The target was Cupin 2 conserved barrel domain-containing protein.

Target sequence: MLIKKDKAKIVDKGAKKIRKYTSPGRKLEINHMILNGRTPEREGTFLCETKVHFMVFVIKGNGKMYVGDEIFEVSEGDCVDVPAGTKFAAEGYDFEYITAESPAWYSEQATIVDKDGNIVEK

Starting binder sequence: GEPTPRQRKELLLIIPDYEKGAPYNAAWVDYLKSAANTKDPALRRAIRRALKLAEELEKKDSKRDALQ

Co-folded model of the target and the binder:
């Protein structure tokens, strides 16, 4: 199936803009991400995708990625592997990356955690 | 028109996804609409039900999107 750019779902969250390409059956999903700031926006907080494994491929600019207890400085062409259950944050300006997700993202599995991994909101 | 064997396979993945509450997807909706008048009565009913579910789920997407 062809998924044209103008038919991809857009999620605009201020600092982060997401263009989503979801495969039928929801076993795979690709997103185009534009980041101008931090995701999550609140300092000291992290996304934790409890059931979704994703990889991040940088296509434009540079940024910083918080993956578990590690901090990576990343630039165009770099790829970061983020297993399910690993806390994650990113920051950058005019920073673009692709995510490949398996399965496709769904809200019931998503959490926000602090630096120690304690749930702070869902 | 009548779906090809490949198109039928993809439709049979999309239909259960919407029955399970998948988010609205404009490309999937267009694909369902392309086959909504198929001569297969069971497939036609399943497509039309999935289209109705997709429209109802669109109203819920802003709440789900807040967590992404």

All structures, and the effect of every edit, were computed rather than measured.

The first trial combined three binder edits: p.Asp17Asn, p.Trp28Tyr and p.Arg64Val. Asp17 had hydrogen-bonded to the target backbone at Gly25, and Trp28 at Thr22, while Arg64 had grazed target Trp105 and Ser107. The variant ranked far worse than the starting design, which remained the current lead. It could not be placed reliably on the target, and the loss could not be assigned to any one edit.

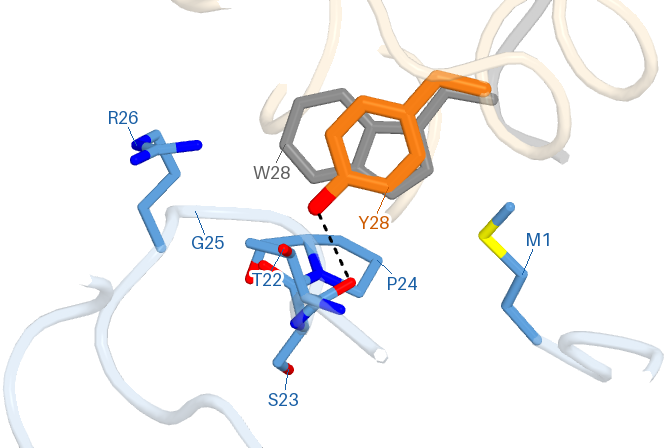
The p.Trp28Tyr edit, with the old side chain in gray, the new one in orange, and target Met1 and Thr22 through Arg26 in blue. Each close-up shows one of several predicted models, with close polar atoms joined by dashes; a bond that most other predictions lack is treated as absent in the text.

The second trial introduced p.Pro23Ile in a binder loop, where proline had made marginal contact with target Lys9 and Arg26. Predicted binding was weaker. Isoleucine rested against Lys9, but binder Asp17 lost its hydrogen bond to target Gly25, suggesting that removing the rigid proline disturbed the neighboring interface.

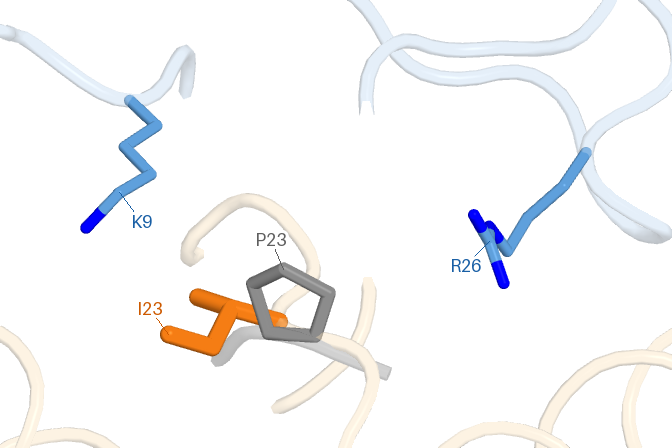
The p.Pro23Ile edit beside target Lys9 and Arg26.

In the third trial, p.Glu10Ile replaced a first-helix glutamate that had hydrogen-bonded to the backbone of target Met1. The design ranked about the same, and the edit was not kept. Isoleucine touched target Met1 and Pro24, so nonpolar contact may have offset the missing bond.

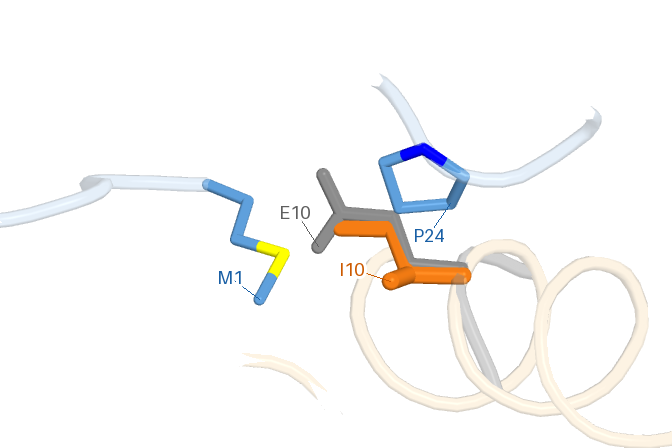
The p.Glu10Ile edit with target Met1 and Pro24.

The fourth trial, p.Tyr24Arg, changed a loop residue that had only brushed target Lys9. It ranked worse than the current lead. Arginine made similarly little contact, while binder Asp17 traded its hydrogen bond to target Gly25 for a salt bridge with target Arg26. An extra positive charge was probably unwelcome beside this basic surface.

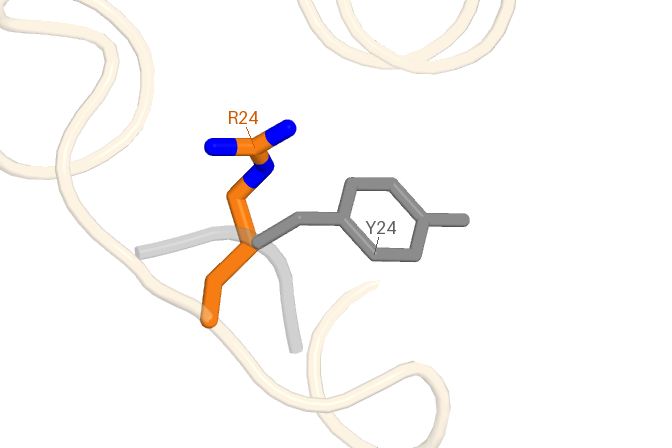
The p.Tyr24Arg edit, with no target residue close enough to be drawn.

In the fifth trial, p.Ile14Met altered a first-helix residue lying against target Pro24. Predicted binding weakened. Methionine reached both Pro24 and target Met1, but binder Trp28 lost its own contact with Met1. The compact, branched isoleucine may have fitted this space better than a longer, flexible chain.

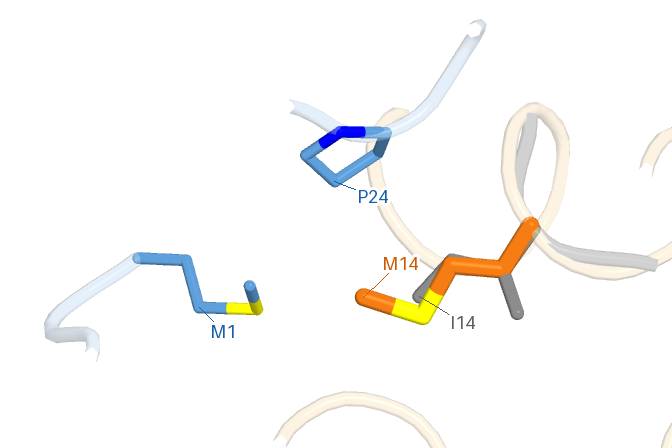
The p.Ile14Met edit near target Met1 and Pro24.

The sixth trial placed p.Asp65Tyr in the binder's C-terminal tail, where aspartate had formed a salt bridge with target Lys9 and touched target Val11. Predicted binding was stronger, and the variant became the current lead. Tyrosine lay against target Lys9, Val11, Lys20 and Trp105 and made a backbone hydrogen bond to target Lys13. Binder Leu67 also left target Ser107 for Ala110, Ile112 and Glu121. Covering nonpolar surface with an aromatic ring apparently outweighed the lost salt bridge.

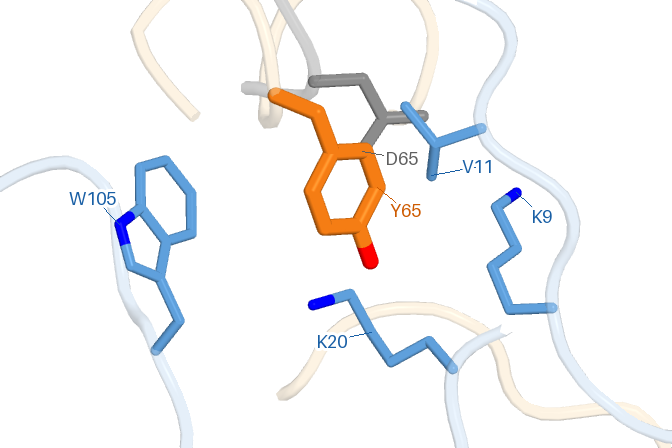
The p.Asp65Tyr edit among target Lys9, Val11, Lys20 and Trp105.

The seventh trial made p.Pro16Ala at a first-helix position with no persistent target contact. This design ranked better and was carried forward. Alanine did not engage the target either, so contacts did not explain the gain. Because proline interrupts helical hydrogen bonding, alanine may have steadied the helix next to binder Asp17.

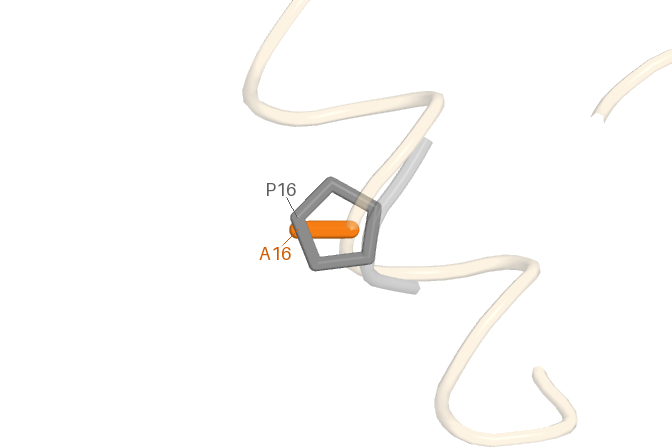
The p.Pro16Ala edit, with no target residue within drawing range.

The eighth trial tested p.Trp28His in the second helix. Tryptophan had hydrogen-bonded to the backbone of target Thr22 and also contacted target Ser23, Pro24 and Arg26. The ranking was essentially unchanged, and the current lead stood. Histidine preserved the bond and the contacts with Thr22 and Pro24, suggesting that a ring bearing a hydrogen-bond donor mattered more than bulk.

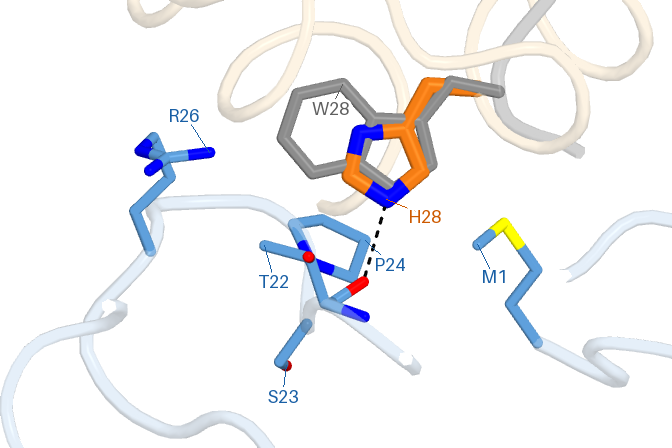
The p.Trp28His edit with target Met1, Thr22, Ser23, Pro24 and Arg26.

The ninth trial combined p.Ala26Glu, p.Trp28His and p.Leu57Asn. In the second helix, Ala26 had scarcely reached target Lys7 and Trp28 had bonded to target Thr22; Leu57, in the third, had no lasting target contact. Predicted binding strengthened, and all three edits entered the current lead. Glu26 formed a salt bridge with Lys7, His28 kept the Thr22 bond, and Asn57 stayed out of the interface. The new charge pair was a plausible cause, since histidine alone had been neutral, but no variant isolated it.

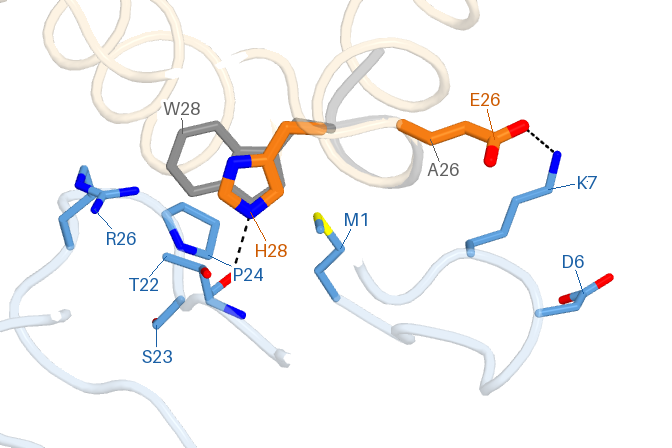
The p.Trp28His and p.Ala26Glu edits, with target residues including Lys7, Thr22 and Pro24.

In the tenth trial, p.Leu53Ile changed a third-helix residue that lacked a regular partner on the target. The variant ranked about level with the current lead and was not adopted. Isoleucine found no partner either, consistent with a conservative exchange outside the interface.

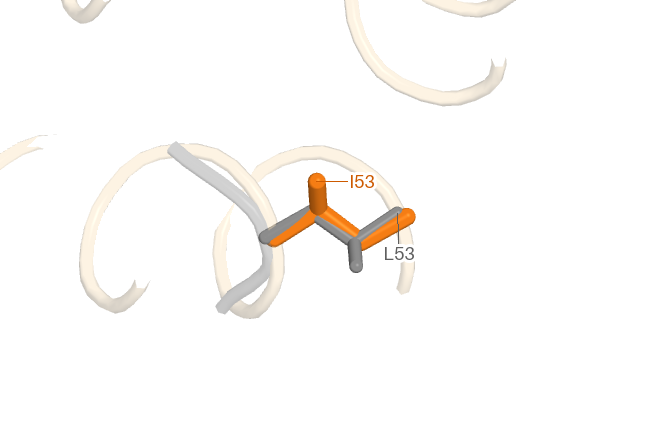
The p.Leu53Ile edit, with no target residue near enough to show.

The eleventh trial introduced p.Tyr24Leu in the loop, where tyrosine by then made no consistent target contact. Predicted binding was much the same, and tyrosine stayed. Leucine also remained unengaged, suggesting that the earlier penalty for arginine reflected its charge more than the loss of the ring.

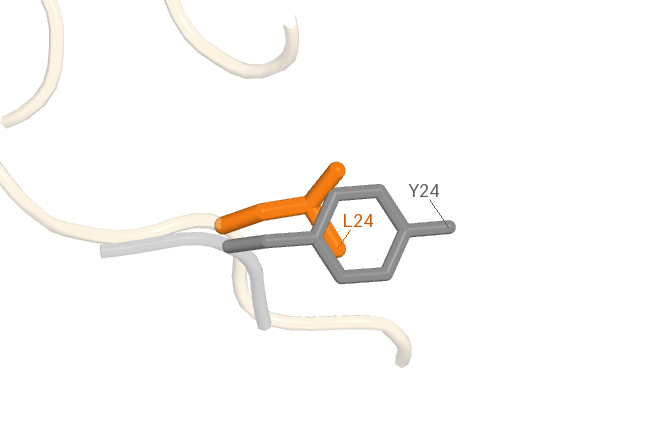
The p.Tyr24Leu edit, with no target residue close enough to appear.

The twelfth trial made p.Asp17Asn alone. This first-helix aspartate had hydrogen-bonded to the backbone of target Gly25 and lain against target Arg26. Predicted binding was far weaker. Asparagine still touched Arg26 but bonded to the backbone of target Pro24 instead, and binder Leu13 lost contact with that proline. Since the two side chains are similar in size, the result pointed to a need for negative charge near Arg26.

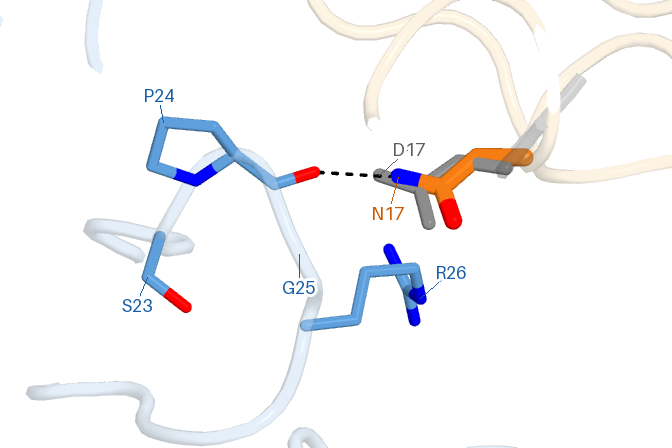
The p.Asp17Asn edit beside target Ser23, Pro24, Gly25 and Arg26.

In the thirteenth trial, p.Ala66Phe enlarged a tail residue that had made a backbone hydrogen bond to target Lys13. The ranking hardly moved, and the edit was left behind. Phenylalanine retained the bond and reached target Glu121, whose charged side chain probably offered little to a nonpolar ring.

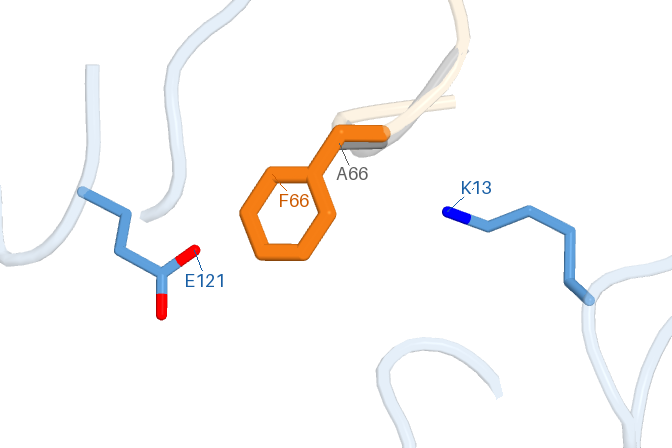
The p.Ala66Phe edit with target Lys13 and Glu121.

The fourteenth trial, p.Asp17Glu, lengthened the acidic side chain that met target Gly25 and Arg26. It ranked worse than the current lead. Glutamate touched both residues but lost the hydrogen bond to Gly25. The penalty was smaller than with asparagine, suggesting that keeping the charge helped while the extra length spoiled the geometry.

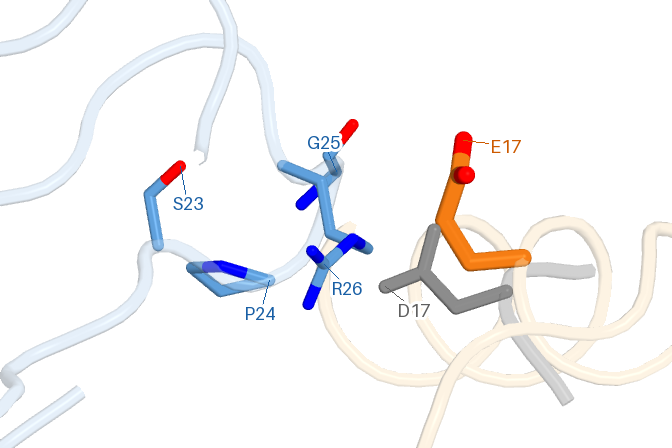
The p.Asp17Glu edit alongside target Ser23 through Arg26.

The fifteenth trial joined p.Leu13Gln, p.Ala27Gln and p.His28Ile. Leu13 had rested on target Pro24 and Gly25, Ala27 had skimmed target Met1, Ile3 and Lys7, and His28 had bonded to target Thr22. The combination ranked far worse. Gln13 kept the leucine's contacts and Gln27 hydrogen-bonded to the target backbone at Leu2 and Lys4, but Ile28 touched only Met1, and binder Asp30 lost its salt bridge to Lys7. Losing that bridge and the Thr22 bond may have outweighed the gains, although the edits' effects could not be separated.

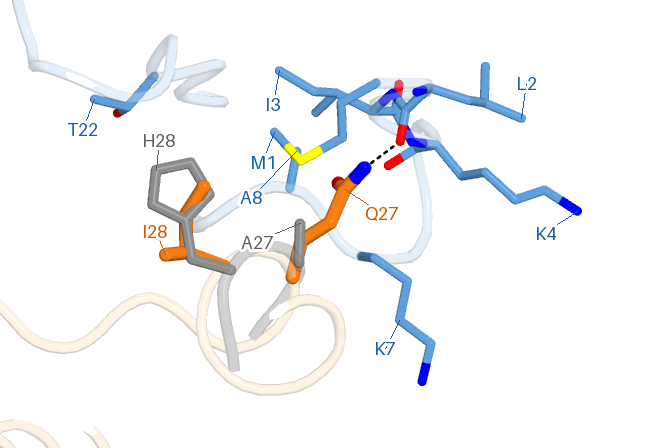
The p.Ala27Gln and p.His28Ile edits, with target residues including Met1 through Lys4, Lys7 and Thr22.

In the sixteenth trial, p.Ala27Phe replaced the same second-helix alanine at the fringe of target Met1, Ile3 and Lys7. Predicted binding was weaker. Phenylalanine made fuller contact with all three, but binder Glu26 and Asp30 both lost their salt bridges to Lys7. A larger side chain here probably crowded those charge pairs, as glutamine may also have done.

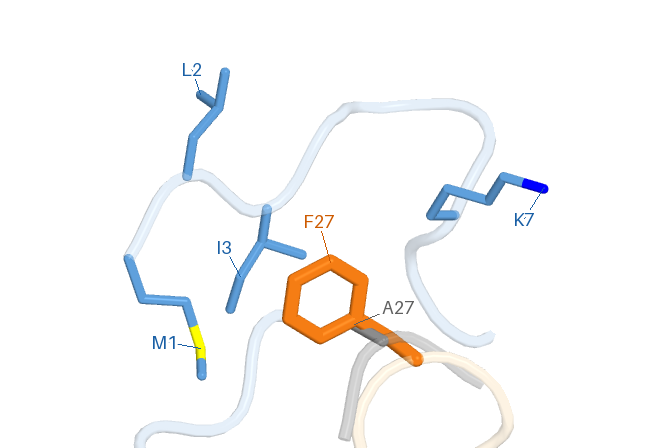
The p.Ala27Phe edit near target Met1, Leu2, Ile3 and Lys7.

The seventeenth trial applied p.Asp17Tyr to the aspartate facing target Gly25 and Arg26. The design ranked far worse than the current lead. Tyrosine contacted both and still hydrogen-bonded to the Gly25 backbone, while binder Leu13 lost target Pro24. That bond alone therefore seemed insufficient without the negative charge.

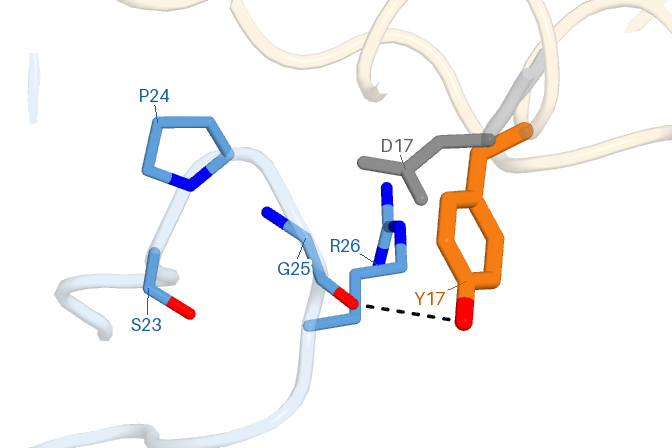
The p.Asp17Tyr edit with target Ser23, Pro24, Gly25 and Arg26.

The eighteenth trial made p.Leu67Phe in the tail, where leucine had nestled against target Ala110, Ile112, Glu121 and Lys122. Predicted binding weakened. Phenylalanine lost Glu121 while keeping the others, so its flat ring may have matched this patch less well than branched leucine.

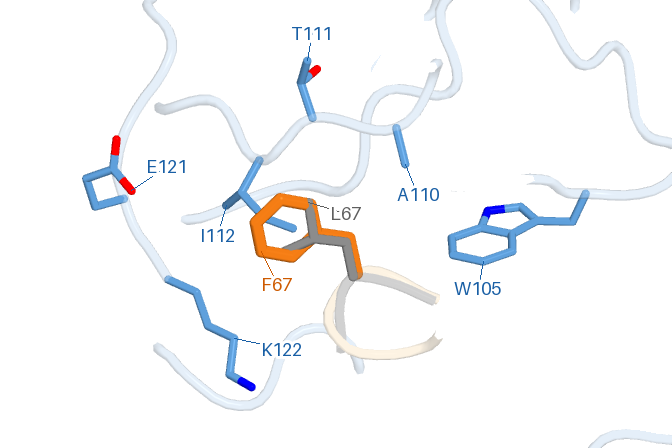
The p.Leu67Phe edit, with target residues including Ala110, Ile112, Glu121 and Lys122.

The best design overall came from the ninth trial and carried p.Pro16Ala, p.Ala26Glu, p.Trp28His, p.Leu57Asn and p.Asp65Tyr. It ranked far better than the starting design, and its interface was predicted with confidence.

Final binder sequence: GEPTPRQRKELLLIIADYEKGAPYNEAHVDYLKSAANTKDPALRRAIRRALKLAEENEKKDSKRYALQ

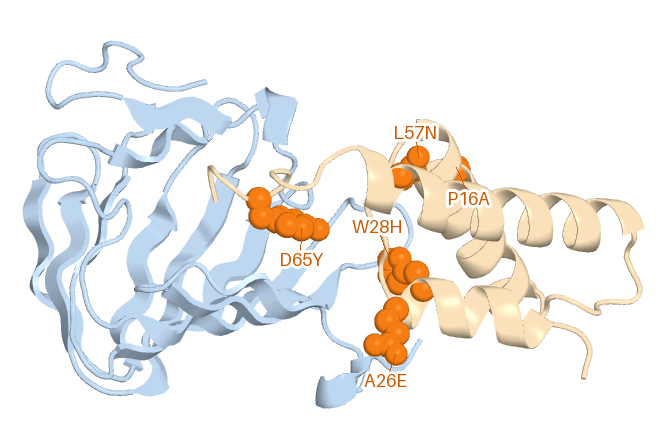
The whole final complex, with the target in pale blue, the binder in pale orange and side chains that differ from the start as orange spheres.

Taken together, the predictions favored a binder that met the target's basic residues with well-placed acids and covered its nonpolar patches with a tail. Along target Thr22 through Arg26, they favored aspartate at binder position 17, the branched Leu13 and Ile14 against target Pro24, and histidine or tryptophan at binder position 28 to bond with the Thr22 backbone. At target Lys7, the preferred arrangement was acidic binder Glu26 and Asp30 with a small Ala27 between them. In the binder's tail, it was aromatic Tyr65 against target Val11 and Trp105, and aliphatic Leu67 against target Ala110 and Ile112.

Elsewhere in the binder, the predictions favored alanine over proline at helical position 16 but proline over isoleucine at loop position 23, while positions 10, 53 and 66 tolerated the replacements tried. They weighed against neutralizing or lengthening Asp17, adding bulk at position 27, and placing methionine at 14, arginine at 24 or phenylalanine at 67.